# A minibinder against an archaeal HDIG domain protein

The binder covers a patch of helices and loops where aromatic and aliphatic side chains lie among arginines and histidines. This surface belongs to an HDIG domain-containing protein from a Candidatus Helarchaeota archaeon.

Target: MKKAEALTLLEELGLPEHIIQHSIAVSEKAMEIAKQIQAAGHPIDLETVEIGALLHDIGRIKERGIPHAAAGGRILREHGLPEVIARIAETHSLNAFHPGSIEEKIVCYADKIIKGTQEMSVDDRFDIWMRRYGKSQLLISAKANVLKIEKELSELLTDG

Starting binder: MSRRERRRVRRLFRRVLARFARRQGGEVDEEHFRFLARRLRGDPALQAKLAAMMRAGASESELADEVQAFLIEQDIEYFGQQ

Folding the sequences together gives this model.
């Protein structure tokens, strides 16, 4: 699938404009990271990163009774998207945060450091949630997982 | 789940959701509250996990923490839809 086709799908399914803009920002950041890691000598599937990031929030269309990550995985499989793309969408929620591939890790990380369309540190992003909900074990564990991914990606840039 | 387990889960949901909404300082209106309530009642994975925790002897505090973590995630999702 090409970038233009992915954007058309989001518009056709009625994804709100602010979510589309967020997804574009996440895709741009994820691609920046992916290209740097690839230039450092590590294999990256750039199409999976770009399209996976663009479509990661597709489940935010109206699908009642299920969280957007699970809804997104279902919608993408129903539209014939590859499993690797559907997995990016379904594994980005805080409680199911279990990316396995380097492409999944890149998209998940980019998503957590982009609020709306604004980039911020992992610390600042989680501070926003913790001010509202307190230092719940969910948020503590999710932050630790994102920081671990940040370290892993940073190390790939220096090992190359 | 047994009838007793279902009643316990319903009581737990009502108590934890009410506490969660009060702690939000009036930011949870009727539509928002109904959204959270629908997610609690409509998630089979959450209900299965709570049933397993009850059979394993989890305390009321441990069960409440699990429901609260679920509500935090749903609340983050609710604002993402706005």
């Amino acid at each position: 699938m090409k970038k233009a086709e992915a954007l058309t799908l989001l518009e056709e399914l009625g994804l709100p404009e602010h979510i589309i803009q967020h997804s574009i920002a996440v895709s741009e950041k994820a691609m920046e990271i992916a290209k740097q890691i690839q230039a450092a000598g590590h294999p990256i599937d750039l199409e999976t990163v770009e399209i996976g990031a663009l479509l990661h929030d597709i489940g935010r269309i109206k699908e009642r009774g299920i969280p957007h990550a699970a809804a997104g995985g279902r919608i993408l499989r129903e539209h014939g998207l590859p499993e690797v793309i559907a997995r990016i969408a379904e594994t980005h929620s805080l409680n199911a945060f279990h990316p396995g591939s380097i492409e999944e890790k890149i998209v998940c990380y980019a998503d957590k450091i982009i609020k709306g369309t604004q980039e911020m540190s992992v610390d600042d992003r989680f501070d926003i949630w913790m001010r509202r909900y307190g230092k719940s074990q969910l948020l503590i564990s999710a932050k630790a997982n994102v920081l671990k991914i940040e370290k892993e990606l940073s190390e790939l840039l220096t090992d190359g | 789940m047994s009838r007793r387990e279902r009643r316990r889960v319903r009581r737990l949901f009502r108590r934890v959701l009410a506490r969660f909404a009060r702690r939000q300082g009036g930011e949870v209106d009727e539509e928002h509250f109904r959204f959270l309530a629908r997610r609690l009642r409509g998630d089979p994975a959450l209900q299965a996990k709570l049933a397993a925790m009850m059979r394993a002897g989890a305390s009321e505090s441990e069960l409440a923490d699990e429901v609260q973590a679920f509500l935090i995630e749903q609340d983050i999702e609710y604002f993402g839809q706005q």

All structures and outcomes here are computed predictions, not measurements. Each trial mutates the 82-residue binder and is compared with the baseline, the best design so far.

## Helix 4 and its neighbors

Q: Plainly, does E73V/F79L help or harm predicted binding?

A: It helps, and becomes the baseline. On binder helix 4, E73 hydrogen-bonds to target N95. Valine gives up that bonding but packs against both N95 and target L138, while L79 keeps phenylalanine's contact with target R132. Extra nonpolar packing may explain the pair's gain.

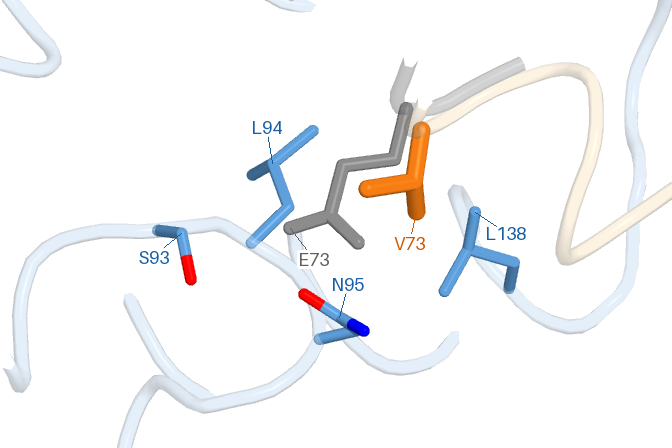
E73V near target N95 and L138, with the old side chain gray, the new one orange and target residues blue. Dashes in these pictures mark polar contacts in a single prediction; a bond that most other predictions lack is treated as absent in the text.

Q: Does A69W/I72W/D75V/Y78Q weaken predicted binding?

A: Yes, greatly, and no reliable pose emerges. Bulky tryptophans may crowd target L138, which binder A69 and I72 lie against. Valine also cannot make D75's salt bridge to target R132 or its hydrogen bond to Y133.

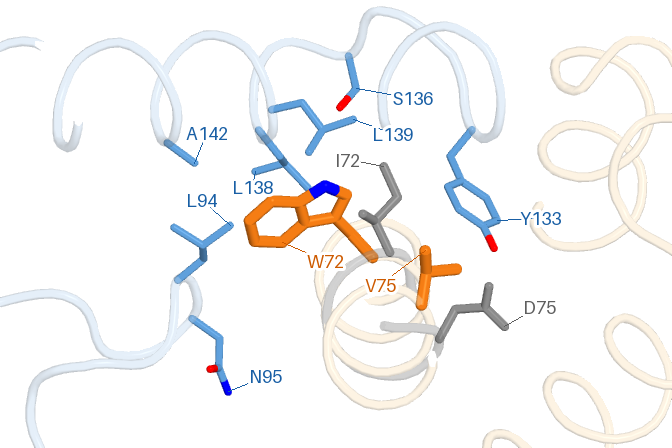
I72W and D75V near target Y133, L138 and L139.

Q: Up, down or flat: where does F20P/E27Q/F35L/R39Q send predicted binding?

A: Far down, with a shifted pose. The binder loses F20's packing on target Y133 and E27's salt bridge to target R132, while L35 and Q39 only graze target R64. Proline may also distort helix 1.

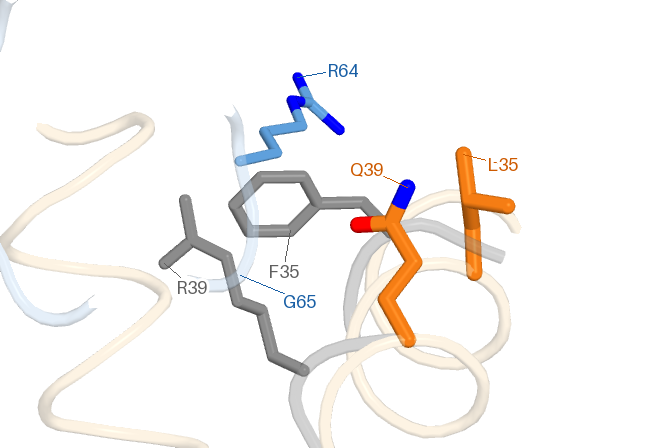
R39Q and F35L near target R64 and G65, with the old binder laid onto the new pose.

Q: Is H32N/Q82F expected to help or harm binding?

A: It harms it badly. At the binder's tip, F82 packs against target H18, I19, H22 and R60, where glutamine made a backbone hydrogen bond to H18. But the pose shifts, N32 loses a faint touch on target R132, and binder E27 and L79 also leave that arginine. The new contacts apparently cannot compensate.

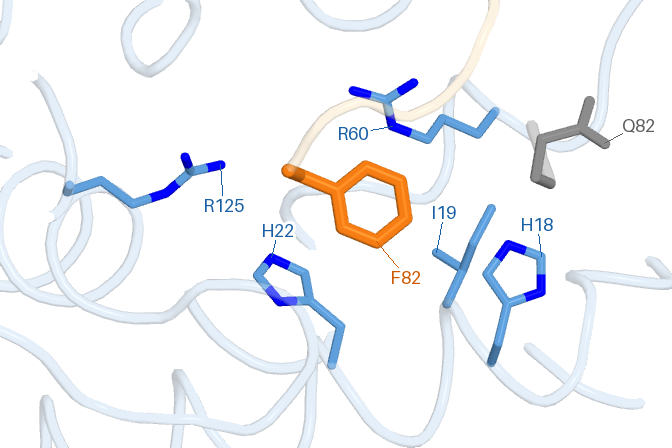
Q82F near target H18, I19, H22 and R60, with the old binder laid onto the new pose.

## Around target Y133

Q: Does R39Q/I72F weaken modelled binding?

A: Yes, sharply. Binder Q39 loses arginine's hydrogen bond to the target's R64 backbone. F72 keeps isoleucine's contacts with target Y133 and L138 and adds L139, but binder I76 loses target W129. The larger ring may displace its neighbor.

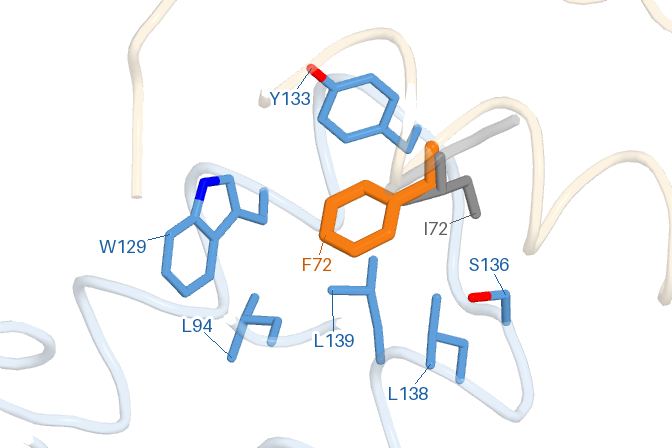
I72F near target W129, Y133, L138 and L139.

Q: Does predicted binding go up, down or stay flat with V73A/G80L?

A: Well down. Alanine no longer reaches target L138. Leucine packs on target R60, which glycine only brushed, while binder E77 gains a salt bridge to R60 but loses its hold on target P67 and the H68 backbone. Either mutation could be responsible.

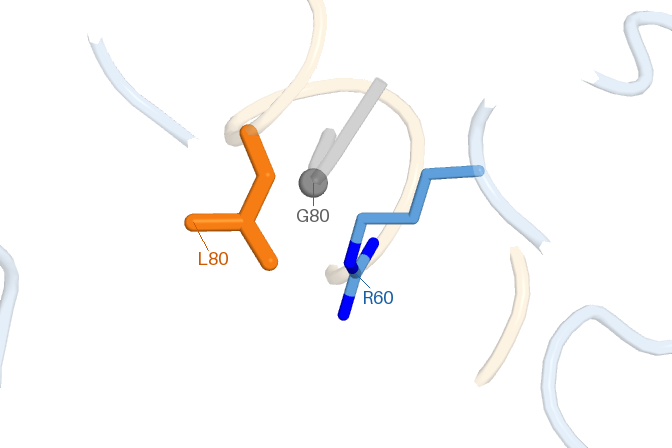
G80L beside target R60.

Q: Does Q68W/I76M help or harm binding in the prediction?

A: It helps, and both mutations join the baseline. Binder Q68 hardly meets target Y133, whereas tryptophan packs against it and hydrogen-bonds to its backbone. Flexible M76 keeps isoleucine's contacts with target W129 and Y133 and adds L94. Binder R23 now bonds to the target backbone at R131 and R132. Fuller coverage here seems to outweigh the loss of binder E27's salt bridge and R39's hydrogen bond.

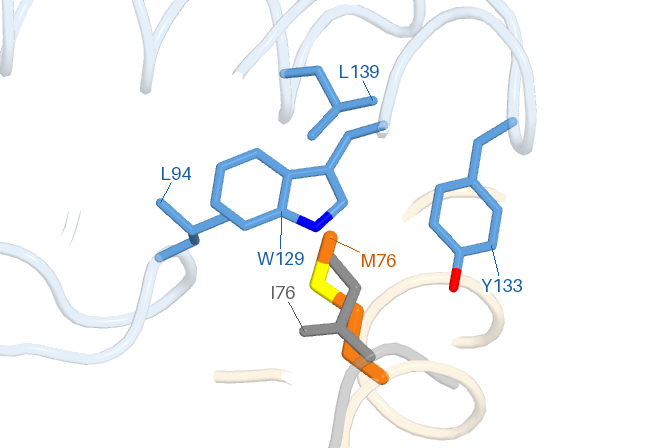
I76M among target L94, W129, Y133 and L139.

Q: Is R19K/F20L/R23E/Y78H predicted to weaken binding?

A: Yes, severely. None of the four new side chains holds a steady contact. Helix 1 loses F20's packing on target Y133 and R23's backbone bonds, which need a donor that glutamate lacks. Binder Y78's grip on target R64 goes too.

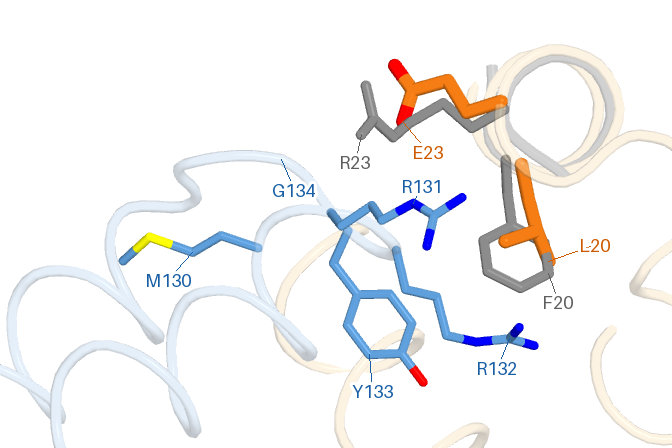
R23E and F20L near target R131, R132 and Y133.

Q: Up, down or flat: what is predicted for R19E/F35I/I72F/E77R?

A: Steeply down, with no trustworthy pose. Binder E77 hydrogen-bonds to target H68 near R60 and K62, so arginine there may be repelled. The other mutations alter contacts with target G65, Y133 and L138, leaving the cause uncertain.

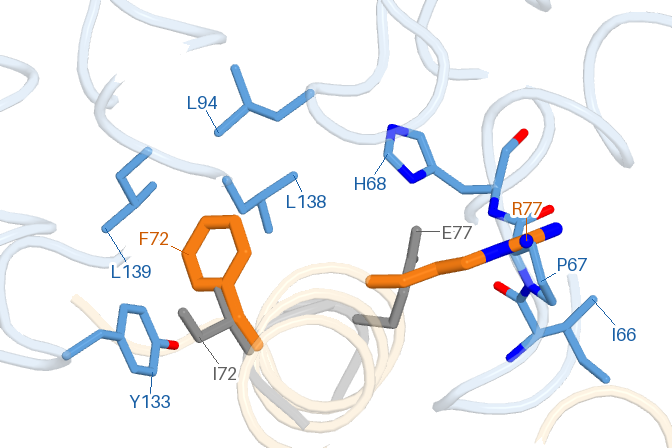
E77R and I72F near target P67, H68, Y133 and L138, with the variant laid onto the earlier pose.

## Target R132 and R64

Q: Does D75H/Y78W help or harm computed binding?

A: It does considerable harm. Binder H75 still packs on target Y133 but loses aspartate's hydrogen bond to it and the salt bridge to R132. W78 stays against target R64 without tyrosine's side-chain hydrogen bond. Packing alone seems a poor substitute, even though binder E27 regains its salt bridge.

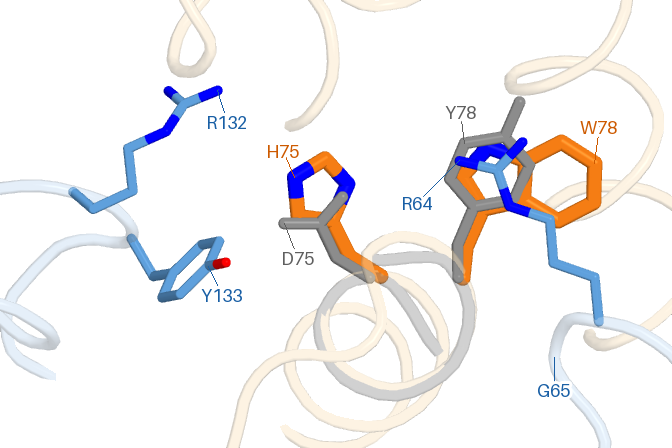
D75H and Y78W near target R64, R132 and Y133.

Q: Does H32E/Q74T weaken predicted binding?

A: No, it looks unaffected, and the baseline stays. Binder E32 turns a faint contact with target R132 into a salt bridge. Meanwhile T74 drops a light touch on target G65, and binder Y78 loses a hydrogen bond to target R64. These effects may cancel.

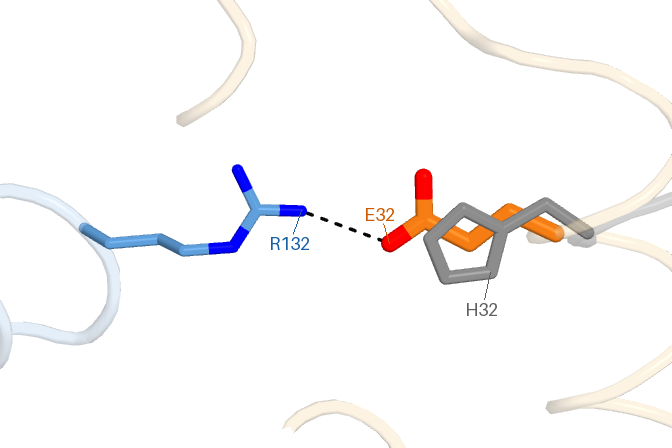
H32E beside target R132.

Q: Is modelled binding up, down or flat with I72Y/Q82W?

A: Far down, and no dependable pose is found. Tyrosine may fit poorly where binder I72 meets target Y133 and L138. Tryptophan also adds bulk where binder Q82 just skims target R60, H68, K112 and W129.

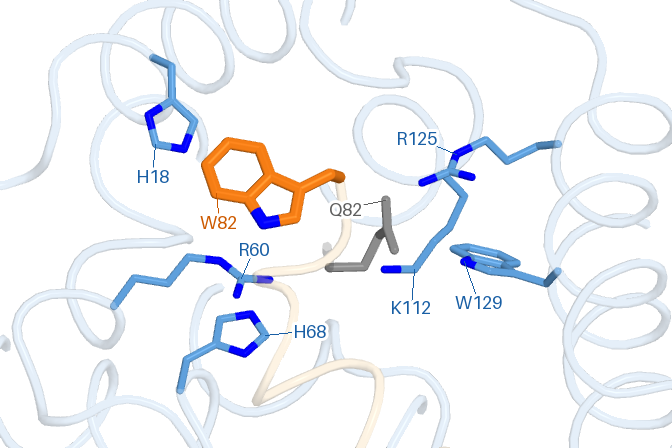
Q82W near target R60, H68, K112 and W129, with the variant laid onto the earlier pose.

Q: Should we expect I72A/Y78Q to help or harm binding?

A: Expect substantial harm. Binder A72 keeps target Y133 but loses L138, and Q78 rests on target R64 without tyrosine's hydrogen bonds. The pose shifts, perhaps because alanine underfills isoleucine's space.

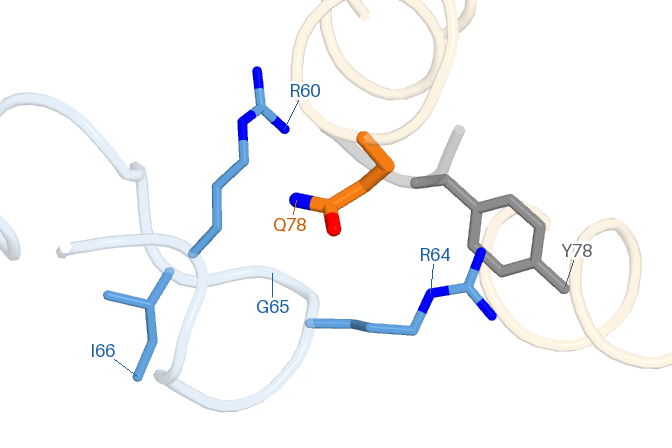
Y78Q near target R60, R64 and G65.

## Around target R60 and H68

Q: Does R23W/E77Y weaken binding in the model?

A: Yes, markedly. Binder W23 keeps a bond to the target's R132 backbone but loses the one to R131. Y77 bonds to target R60 and K62 but abandons H68. Aromatic rings seem unable to replace these charged side chains' polar contacts.

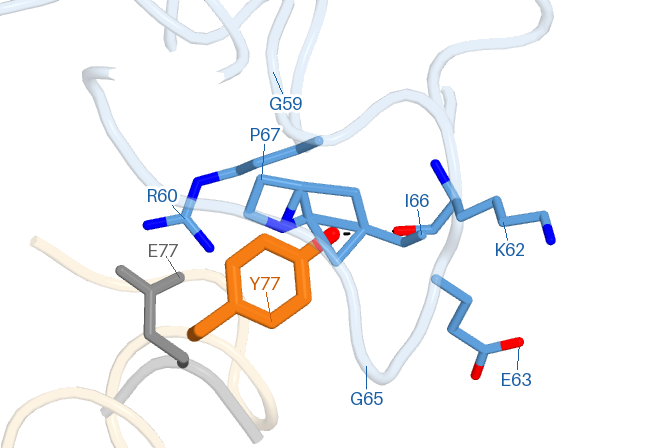
E77Y near target R60, K62 and P67.

Q: Up, down or flat: how does R19H/F20E/E77N/G80D affect predicted binding?

A: Sharply down. Binder D80 gains a salt bridge to target R60, but N77 loses glutamate's packing on target P67 and H68 and its bond to the H68 backbone. Binder positions 19, 20 and 23 all leave target Y133, which may cost more than the bridge earns.

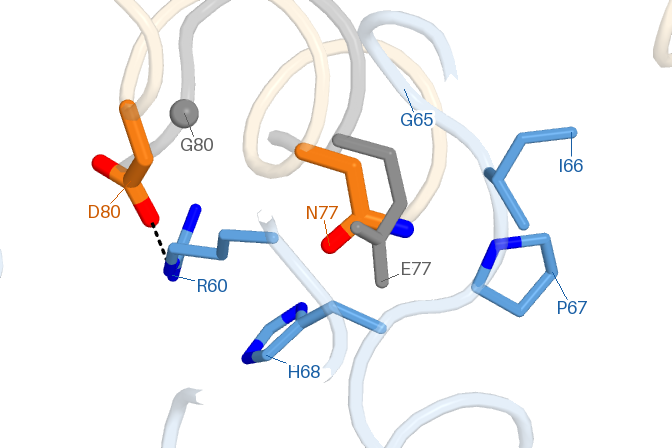
E77N and G80D near target R60, P67 and H68.

Q: Does R39E/G42L/G80A/Q81M help or harm modelled binding?

A: It helps, making a new baseline. On helix 2, binder R39 has no steady partner, whereas glutamate forms a salt bridge with target R64, which binder Y78 releases. A80 and M81 turn glancing contacts into packing on target R60. A80's backbone also bonds to target H18, and M81 reaches P16. Binder position 42 makes no steady contact before or after. Charge pairing and closer packing plausibly share the credit.

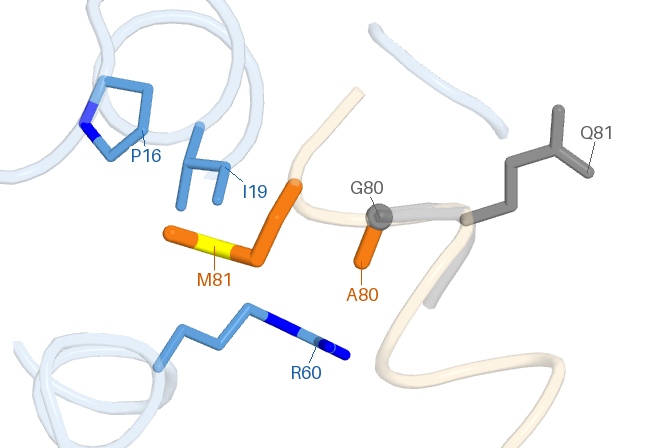
Q81M and G80A near target P16, I19 and R60, with the old binder laid onto the new pose.

Q: Is L79G/A80H expected to weaken binding?

A: Yes, heavily. Glycine removes leucine's packing on target R132 and may loosen helix 4. Histidine loses alanine's contact with target R60 and only brushes H18. The pose shifts, and binder E77 loses its hydrogen bonds to target H68.

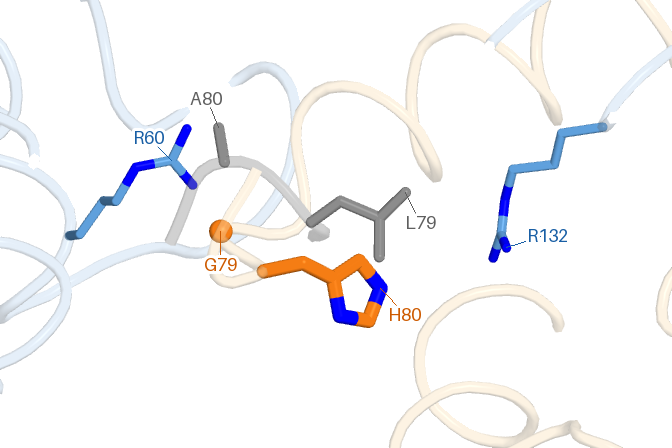
L79G and A80H near target R60 and R132, with the old binder laid onto the new pose.

## The whole interface

The best design carries E73V/F79L, Q68W/I76M and R39E/G42L/G80A/Q81M. It is predicted to bind far better than the start, with a confidently modelled interface.

Final binder: MSRRERRRVRRLFRRVLARFARRQGGEVDEEHFRFLARELRLDPALQAKLAAMMRAGASESELADEVWAFLIVQDMEYLAMQ

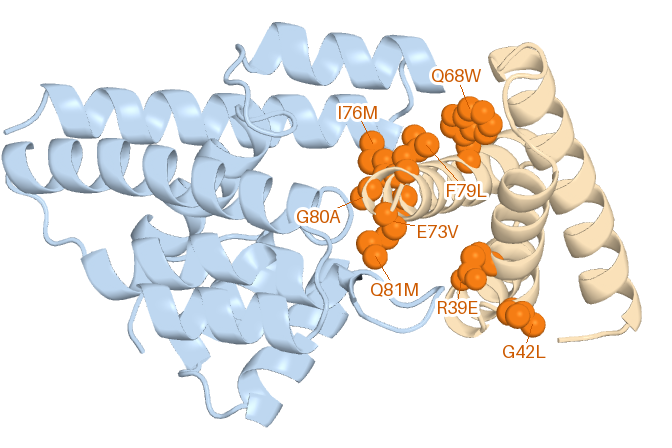
The final complex, with the target pale blue, the binder pale orange and side chains that differ from the start as orange spheres.

Because mutations always come in groups, preferences at single positions are inferences. The predictions favor surrounding target Y133 with the binder's aromatic F20 and W68 and nonpolar I72 and M76. Binder R23 and Q24 supply hydrogen bonds to the nearby target backbone, L79 packs on target R132, and V73 on target N95.

They also favor acids facing the target's basic residues: binder D75 at R132, E39 at R64, and E77 at R60 and K62, where it also bonds to H68. A small A80 and a flexible M81 cover target R60.

Avoid aromatics or alanine at binder position 72, side chains larger than alanine at 80, aromatics at 82, and replacing F20, R23, D75 or E77. Every variant containing such a change is predicted to bind much worse, even when it gains new contacts.